Minibinder design against 4-oxalocrotonate tautomerase

The binder covers a surface of loops and helices on 4-oxalocrotonate tautomerase from Methanomicrobiales, where prolines and a tyrosine lie among charged side chains. All structures and binding effects described here come from computation, not from experiment.

Target sequence: MPLARIEIRTGKPVEYRQSLIESVREAFLDALQTPEAALWIRLCERKEENFLIPPGRSDDAVLIEVSLIAGRSVEKKESLYRAIVEHLARDPGVPPDDVCIAVYEPPAENWAERGGVSAARR

Starting binder, 91 residues: MSLFKKIKKLIIEAVEKGGKDKKIIKKIIRLILKLYKETGDAKIFVYLAKQVLRKFGNLNEEEAKIVNKGNTSEKDIKKMIKLLKKLEKAL

The two are predicted to dock like this:
């Protein structure tokens, strides 16, 4: 069960924000081995003064924090990175160099998707 | 289909064609300016103008700073309108 948090500066129109969420969702579906019907995506907007963007990026910088159950190959994760960058470049048009992705991989025992049941019990 | 969604589809098409279809780019510019004139929506204007200018505008360093910042102030919007018209004329 992937979790995604999309961090951007505020000021983008609602249609832009909807495109970010949809493109990230499509990238997960394209890159993951199994369908992820329970994908959680959150969009967080930060005021300019509360979001330091490293030099060399524009105000369209997108930081995406992803949590995945541990165990996917490097190749699968690289496929995910490429899909995210490609979908965002297509719609809503985020430059590839403005996209930063960090992946956290807690083990299955650290996930309880529904009803308090550990993912390690699946 | 709303004018905003039509413009988005045209921008995607222009990018997929590698910027070689100059007629599409000219149409996009005219529609962006029309949408802004009709709605006054600075956020939508800046979003659309930024995509066109980054990909097709041949911006110098100073121009790129203004476009990449994406400010919705009247001053910066006027500069982006100028840049769009400059691009249209050059195509």
């Amino acid at each position: 069960m992937p979790l995604a948090r999309i961090e951007i500066r505020t000021g983008k129109p609602v249609e832009y924000r909807q495109s970010l969420i949809e493109s990230v969702r499509e990238a997960f579906l394209d890159a993951l081995q199994t369908p992820e019907a329970a994908l959680w995506i959150r969009l967080c907007e930060r005021k300019e003064e509360n979001f330091l963007i490293p030099p060399g990026r524009s105000d369209d910088a997108v930081l995406i924090e992803v949590s995945l159950i541990a165990g996917r190959s490097v190749e699968k994760k690289e496929s995910l990175y490429r899909a995210i960058v490609e979908h965002l470049a297509r719609d809503p048009g985020v430059p590839p160099d403005d996209v930063c992705i960090a992946v956290y991989e807690p083990p299955a025992e650290n996930w309880a998707e529904r009803g308090g049941v550990s993912a390690a019990r699946r | 289909m709303s004018l905003f969604k039509k413009i988005k589809k045209l921008i995607i098409e222009a990018v997929e064609k590698g910027g070689k279809d100059k007629k599409i780019i000219k149409k996009i510019i005219r529609l962006i300016l029309k949408l802004y004139k009709e709605t006054g929506d600075a956020k939508i204007f800046v979003y659309l103008a930024k995509q066109v200018l980054r990909k097709f505008g041949n911006l110098n360093e100073e121009e790129a700073k203004i476009v990449n910042k994406g400010n919705t102030s009247e001053k910066d919007i006027k500069k982006m309108i100028k840049l769009l018209k400059k691009l249209e004329k050059a195509l």

At the start, binder helix 1 meets target Glu15, Ser19, Arg90 and Asp91. Helix 3 lies against target Pro13, Tyr16 and Pro92 and also reaches Ser58, Asp60 and Pro95, while helix 4 contacts target Glu48 and Asp59. Each design is made from, and compared with, the best one so far, called the reference.

Design 1. The edit is tyrosine 47 to tryptophan in binder helix 3, where Tyr47 rests against target Pro13, Tyr16 and Pro92. The modelled interaction gets much stronger, and this becomes the reference. Trp47 keeps those contacts, reaches target Glu15 and hydrogen-bonds to the Pro92 backbone. Its larger ring probably covers the patch more fully while placing an NH near a backbone carbonyl.

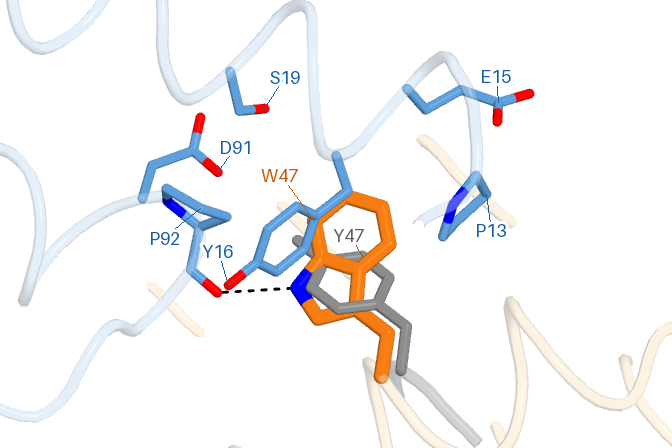
Tyrosine 47 (gray) to tryptophan (orange), with target residues in blue, including Pro13, Glu15, Tyr16 and Pro92. Only one of the repeated predictions is pictured each time, with dashes for its possible hydrogen bonds; the text follows the consensus of the predictions, so the two can differ.

Design 2. Binder helix 1 takes lysine 9 to glutamate, at a position without lasting target contact. The prediction hardly moves, and Lys9 stays. Glu9 finds no steady partner either, which may be why reversing the charge matters so little.

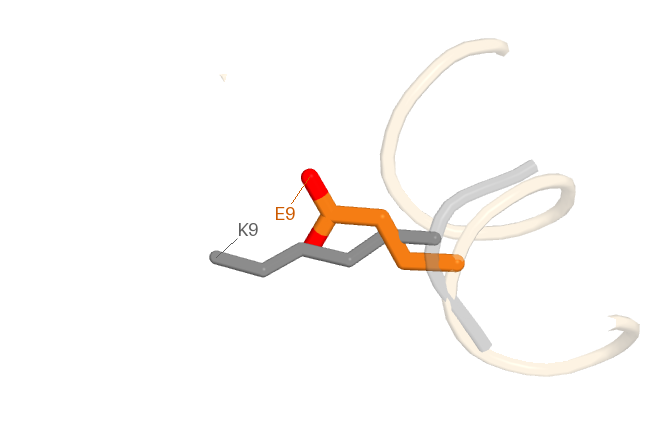
Lysine 9 to glutamate, with no target residue near enough to draw.

Design 3. Tryptophan 47 to phenylalanine replaces the binder ring that touches target Pro13, Glu15, Tyr16 and Pro92. The design scores far below the reference and is dropped. The binder cannot be placed reliably, so its contacts are unknown, but phenylalanine is smaller and lacks a side-chain hydrogen-bond donor, and both differences may matter.

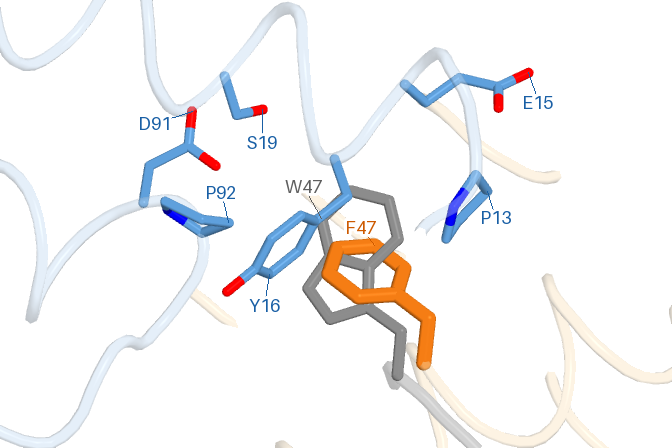
Tryptophan 47 to phenylalanine, beside target Pro13, Glu15, Tyr16 and Pro92.

Design 4. Lysine 50 to histidine alters a binder helix 3 residue that lies against target Asp60 and forms a salt bridge with it. The predicted effect is negative, so Lys50 remains. His50 only grazes Asp60, and binder Arg54 loses its hydrogen bond to target Ser58. New backbone hydrogen bonds from binder Asn68 and Gly70 to target Asp59 apparently cannot make up for the lost charge pair.

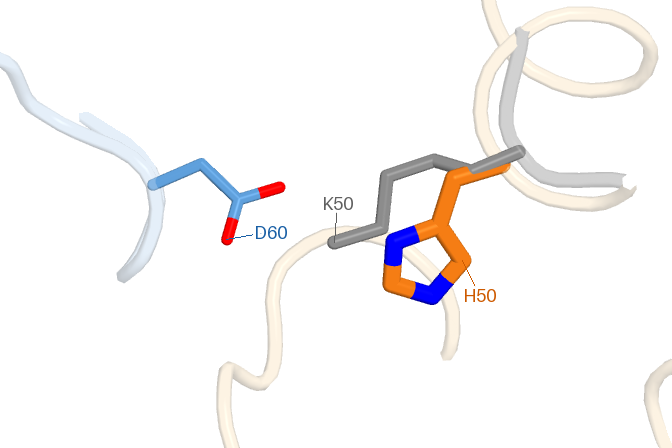
Lysine 50 to histidine, next to target Asp60.

Design 5. Two binder edits come together: phenylalanine 4 to leucine in helix 1, and lysine 43 to glutamine in helix 3. Phe4 touches target Glu15, and Lys43 touches target Gly11 and Pro13. The pair comes out ahead in the prediction, and both are carried forward. Leu4 still meets Glu15, while Gln43 stays against Pro13 and hydrogen-bonds to the Gly11 backbone. Binder Lys55 gains a hydrogen bond to the backbone of target Ala89, and binder Lys50 loses its packing against target Asp60 but keeps the salt bridge. The new hydrogen bonds may explain the gain, though neither edit can be credited alone.

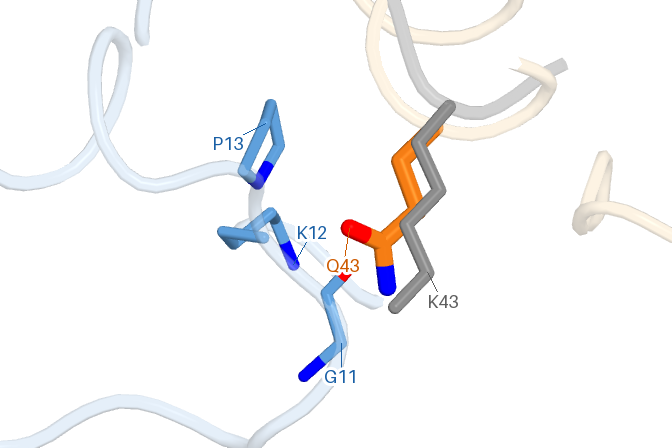
Lysine 43 to glutamine, with target Gly11, Lys12 and Pro13.

Design 6. In binder helix 3, arginine 54 to histidine replaces a side chain with three target partners: Ser58 by hydrogen bond, Asp60 by salt bridge and Pro95 by packing. The result is a poorer predicted binder and is set aside. His54 holds no steady contact, probably because it is shorter and mostly uncharged.

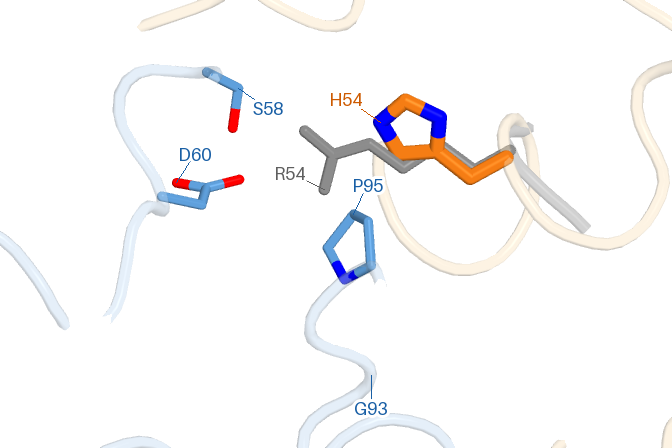
Arginine 54 to histidine, near target Ser58, Asp60 and Pro95.

Design 7. The edit is isoleucine 12 to histidine in binder helix 1, where Ile12 leans on target Arg90. It scores about level with the reference, which stands. His12 keeps that contact and hydrogen-bonds to the Arg90 backbone, and binder Asn68 gains a backbone hydrogen bond with target Asp59. The contacts do not explain why these additions bring no gain.

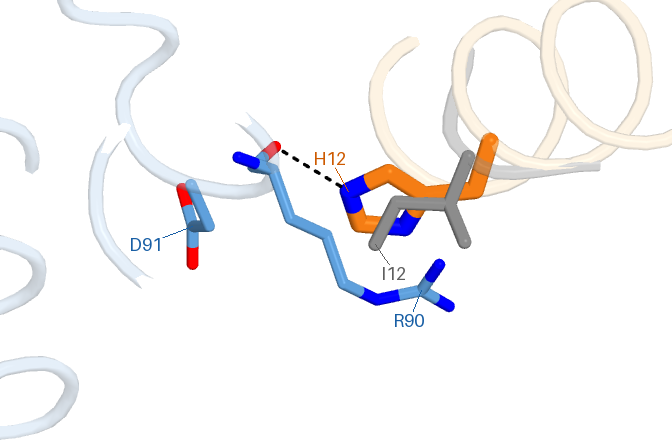
Isoleucine 12 to histidine, beside target Arg90 and Asp91.

Design 8. Isoleucine 12 to methionine changes the same binder contact with target Arg90. The predicted effect is about neutral, and Ile12 is retained. Met12 touches both Arg90 and target Asp91. All three side chains reach Arg90, which may be enough at this position.

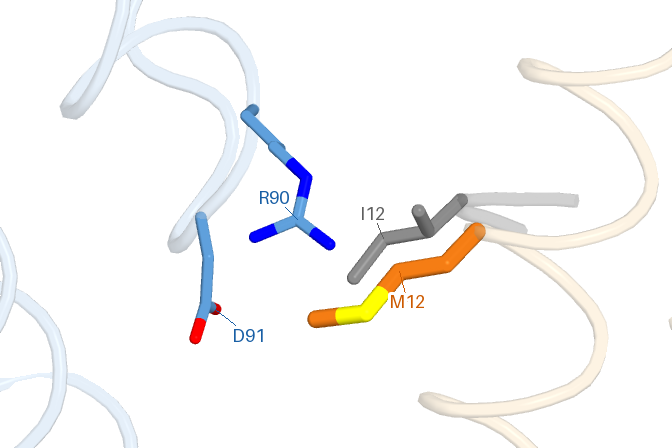
Isoleucine 12 to methionine, beside target Arg90 and Asp91.

Design 9. Arginine 54 to valine swaps out the binder residue that spans target Ser58, Asp60 and Pro95. The modelled interaction gets weaker, and Arg54 stays. Val54, short and nonpolar, has no lasting partner. Binder Trp47, Gln51 and Lys55 also lose contact with target Pro13, Gly93 and Ala89 respectively, suggesting that arginine helps seat helix 3.

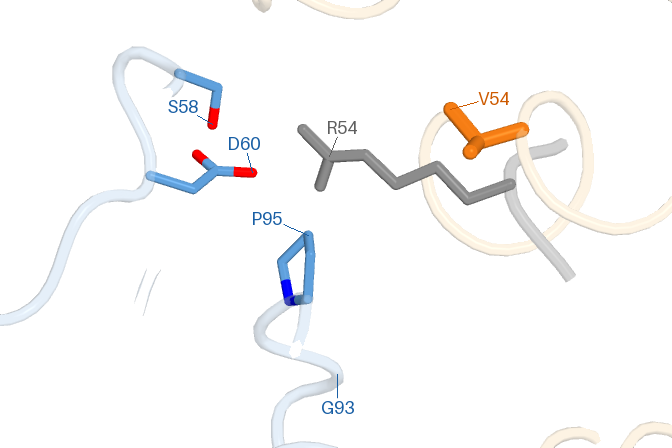
Arginine 54 to valine, near target Ser58, Asp60, Gly93 and Pro95.

Design 10. The edit is lysine 50 to asparagine, where the binder's lysine pairs with target Asp60. This design comes out behind in the prediction and is not kept. Asn50 makes no steady contact, although binder Asn68 gains a backbone hydrogen bond with target Asp59. The missing salt bridge is again the likely cost.

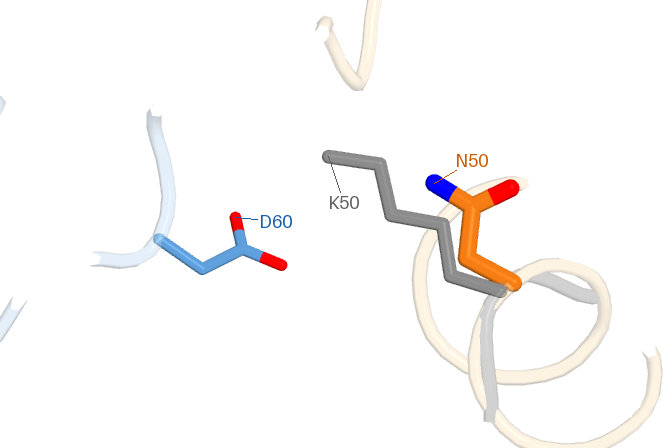
Lysine 50 to asparagine, next to target Asp60.

Design 11. Lysine 50 to phenylalanine puts an aromatic ring where the binder forms that salt bridge to target Asp60. The predicted effect is strongly negative, and the reference holds. No dependable binding arrangement emerges. A bulky nonpolar ring probably suits the carboxylate even less than histidine or asparagine does.

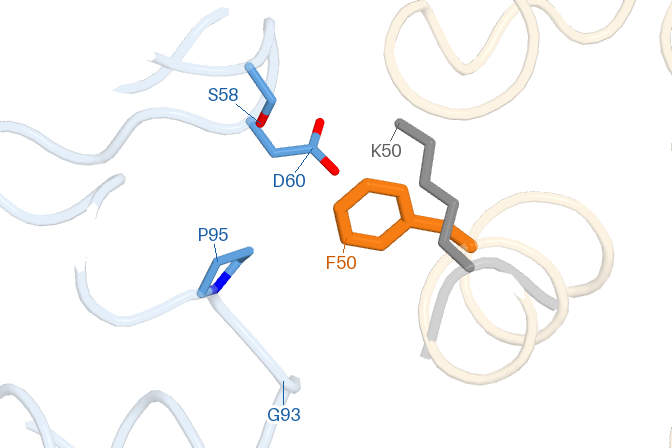
Lysine 50 to phenylalanine, with target Ser58, Asp60, Gly93 and Pro95.

Design 12. Binder helix 4 takes asparagine 68 to lysine, where Asn68 rests on target Ser58. The modelled interaction is essentially unchanged, so Asn68 remains. Lys68 touches target Arg57 as well as Ser58, but contact between like charges may offer little.

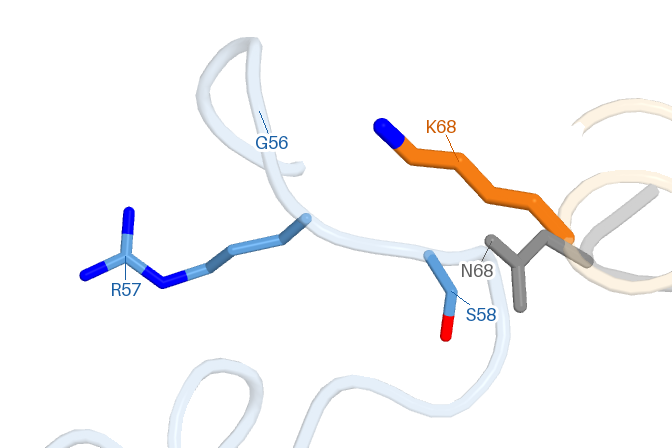
Asparagine 68 to lysine, alongside target Gly56, Arg57 and Ser58.

Design 13. Tryptophan 47 to histidine changes the binder ring facing target Pro13, Glu15, Tyr16 and Pro92. This is a far poorer predicted binder, and Trp47 stays. Its position on the target is uncertain. Histidine can offer a ring NH, so a donor without tryptophan's broad surface seems insufficient.

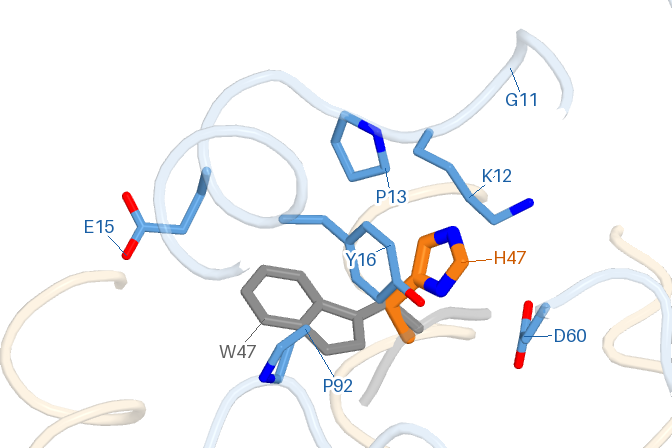
Tryptophan 47 to histidine, among target Pro13, Glu15, Tyr16 and Pro92.

Design 14. The edit is glutamine 51 to valine in binder helix 3, where Gln51 lies against target Gly93. The design scores above the reference and replaces it. Val51 only brushes target Pro92 and Gly93, but binder Lys50 regains its packing against target Asp60, and binder Asn68 gains a backbone hydrogen bond with target Asp59. The smaller side chain may let these residues settle closer.

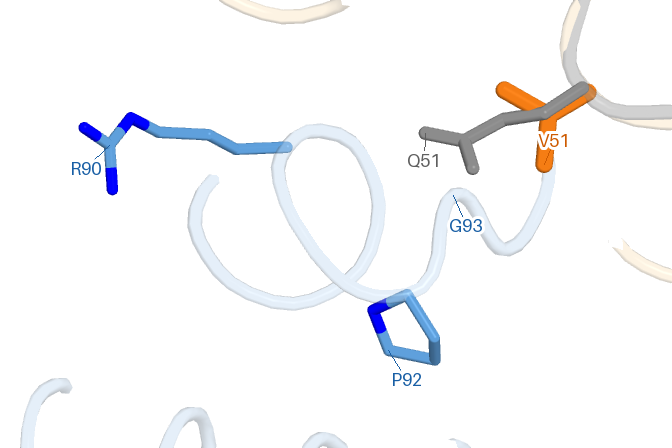
Glutamine 51 to valine, near target Arg90, Pro92 and Gly93.

Design 15. Lysine 6 to glutamate reverses a charge in binder helix 1 that has no steady target partner. The prediction is roughly a tie, and Lys6 is kept. Glu6 also makes no lasting contact, so the position probably lies outside the interface.

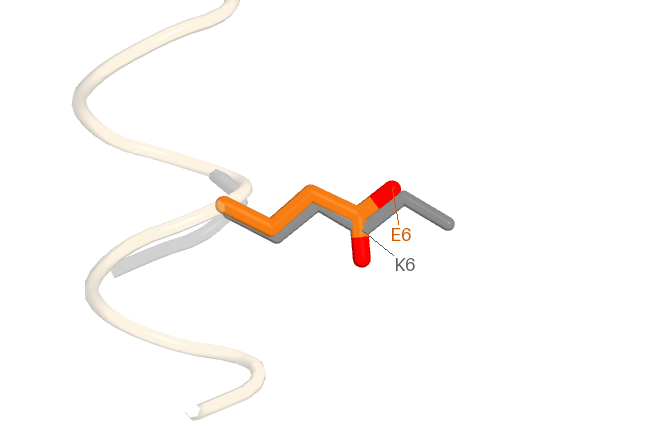
Lysine 6 to glutamate, with no target residue close enough to show.

Design 16. Binder helix 3 takes both tryptophan 47 to valine and lysine 55 to leucine. Trp47 covers target Pro13, Glu15, Tyr16 and Pro92, and Lys55 hydrogen-bonds to the backbone of target Ala89. The design comes out far behind in the prediction, and neither edit is kept. No trustworthy placement is found. Losing tryptophan could suffice, given the other variants at 47, but the effect of Leu55 cannot be separated.

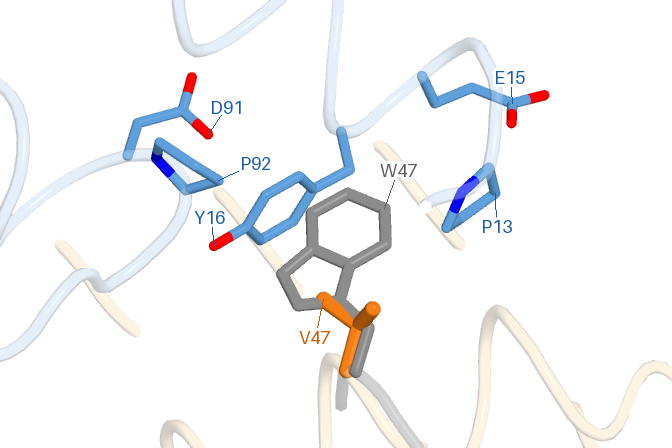
Tryptophan 47 to valine, beside target Pro13, Glu15, Tyr16 and Pro92.

The best overall is design 14, a far better predicted binder than the start. It carries phenylalanine 4 to leucine, lysine 43 to glutamine, tyrosine 47 to tryptophan and glutamine 51 to valine, and its interface is modelled with confidence.

Final sequence: MSLLKKIKKLIIEAVEKGGKDKKIIKKIIRLILKLYKETGDAQIFVWLAKVVLRKFGNLNEEEAKIVNKGNTSEKDIKKMIKLLKKLEKAL

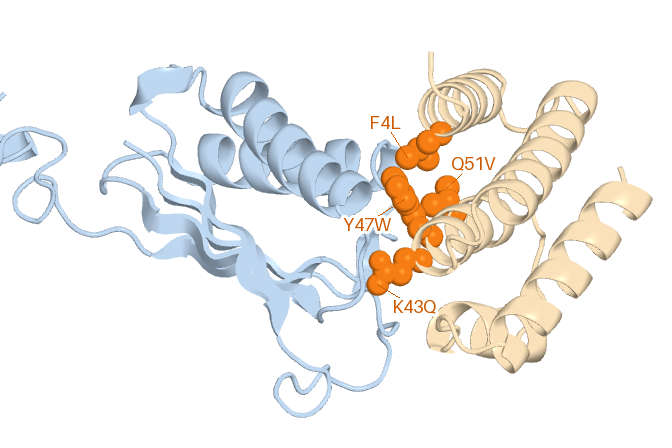
The final complex, with the target pale blue, the binder pale orange and side chains that differ from the start as orange spheres.

Against this target, the predictions favor an interface carried by binder helix 3: tryptophan at 47 to cover target Pro13, Tyr16 and Pro92 and bond to the Pro92 backbone, and long, positive side chains, Lys50 and Arg54, to pair with target Asp60. They also prefer a compact valine to glutamine at binder position 51, and favor Leu4 and Gln43, tested only together. Binder position 12 tolerates histidine or methionine, and the edits at 6, 9 and 68 change little. The predictions argue against smaller side chains at 47 and against uncharged replacements at 50 or 54, especially phenylalanine at 50.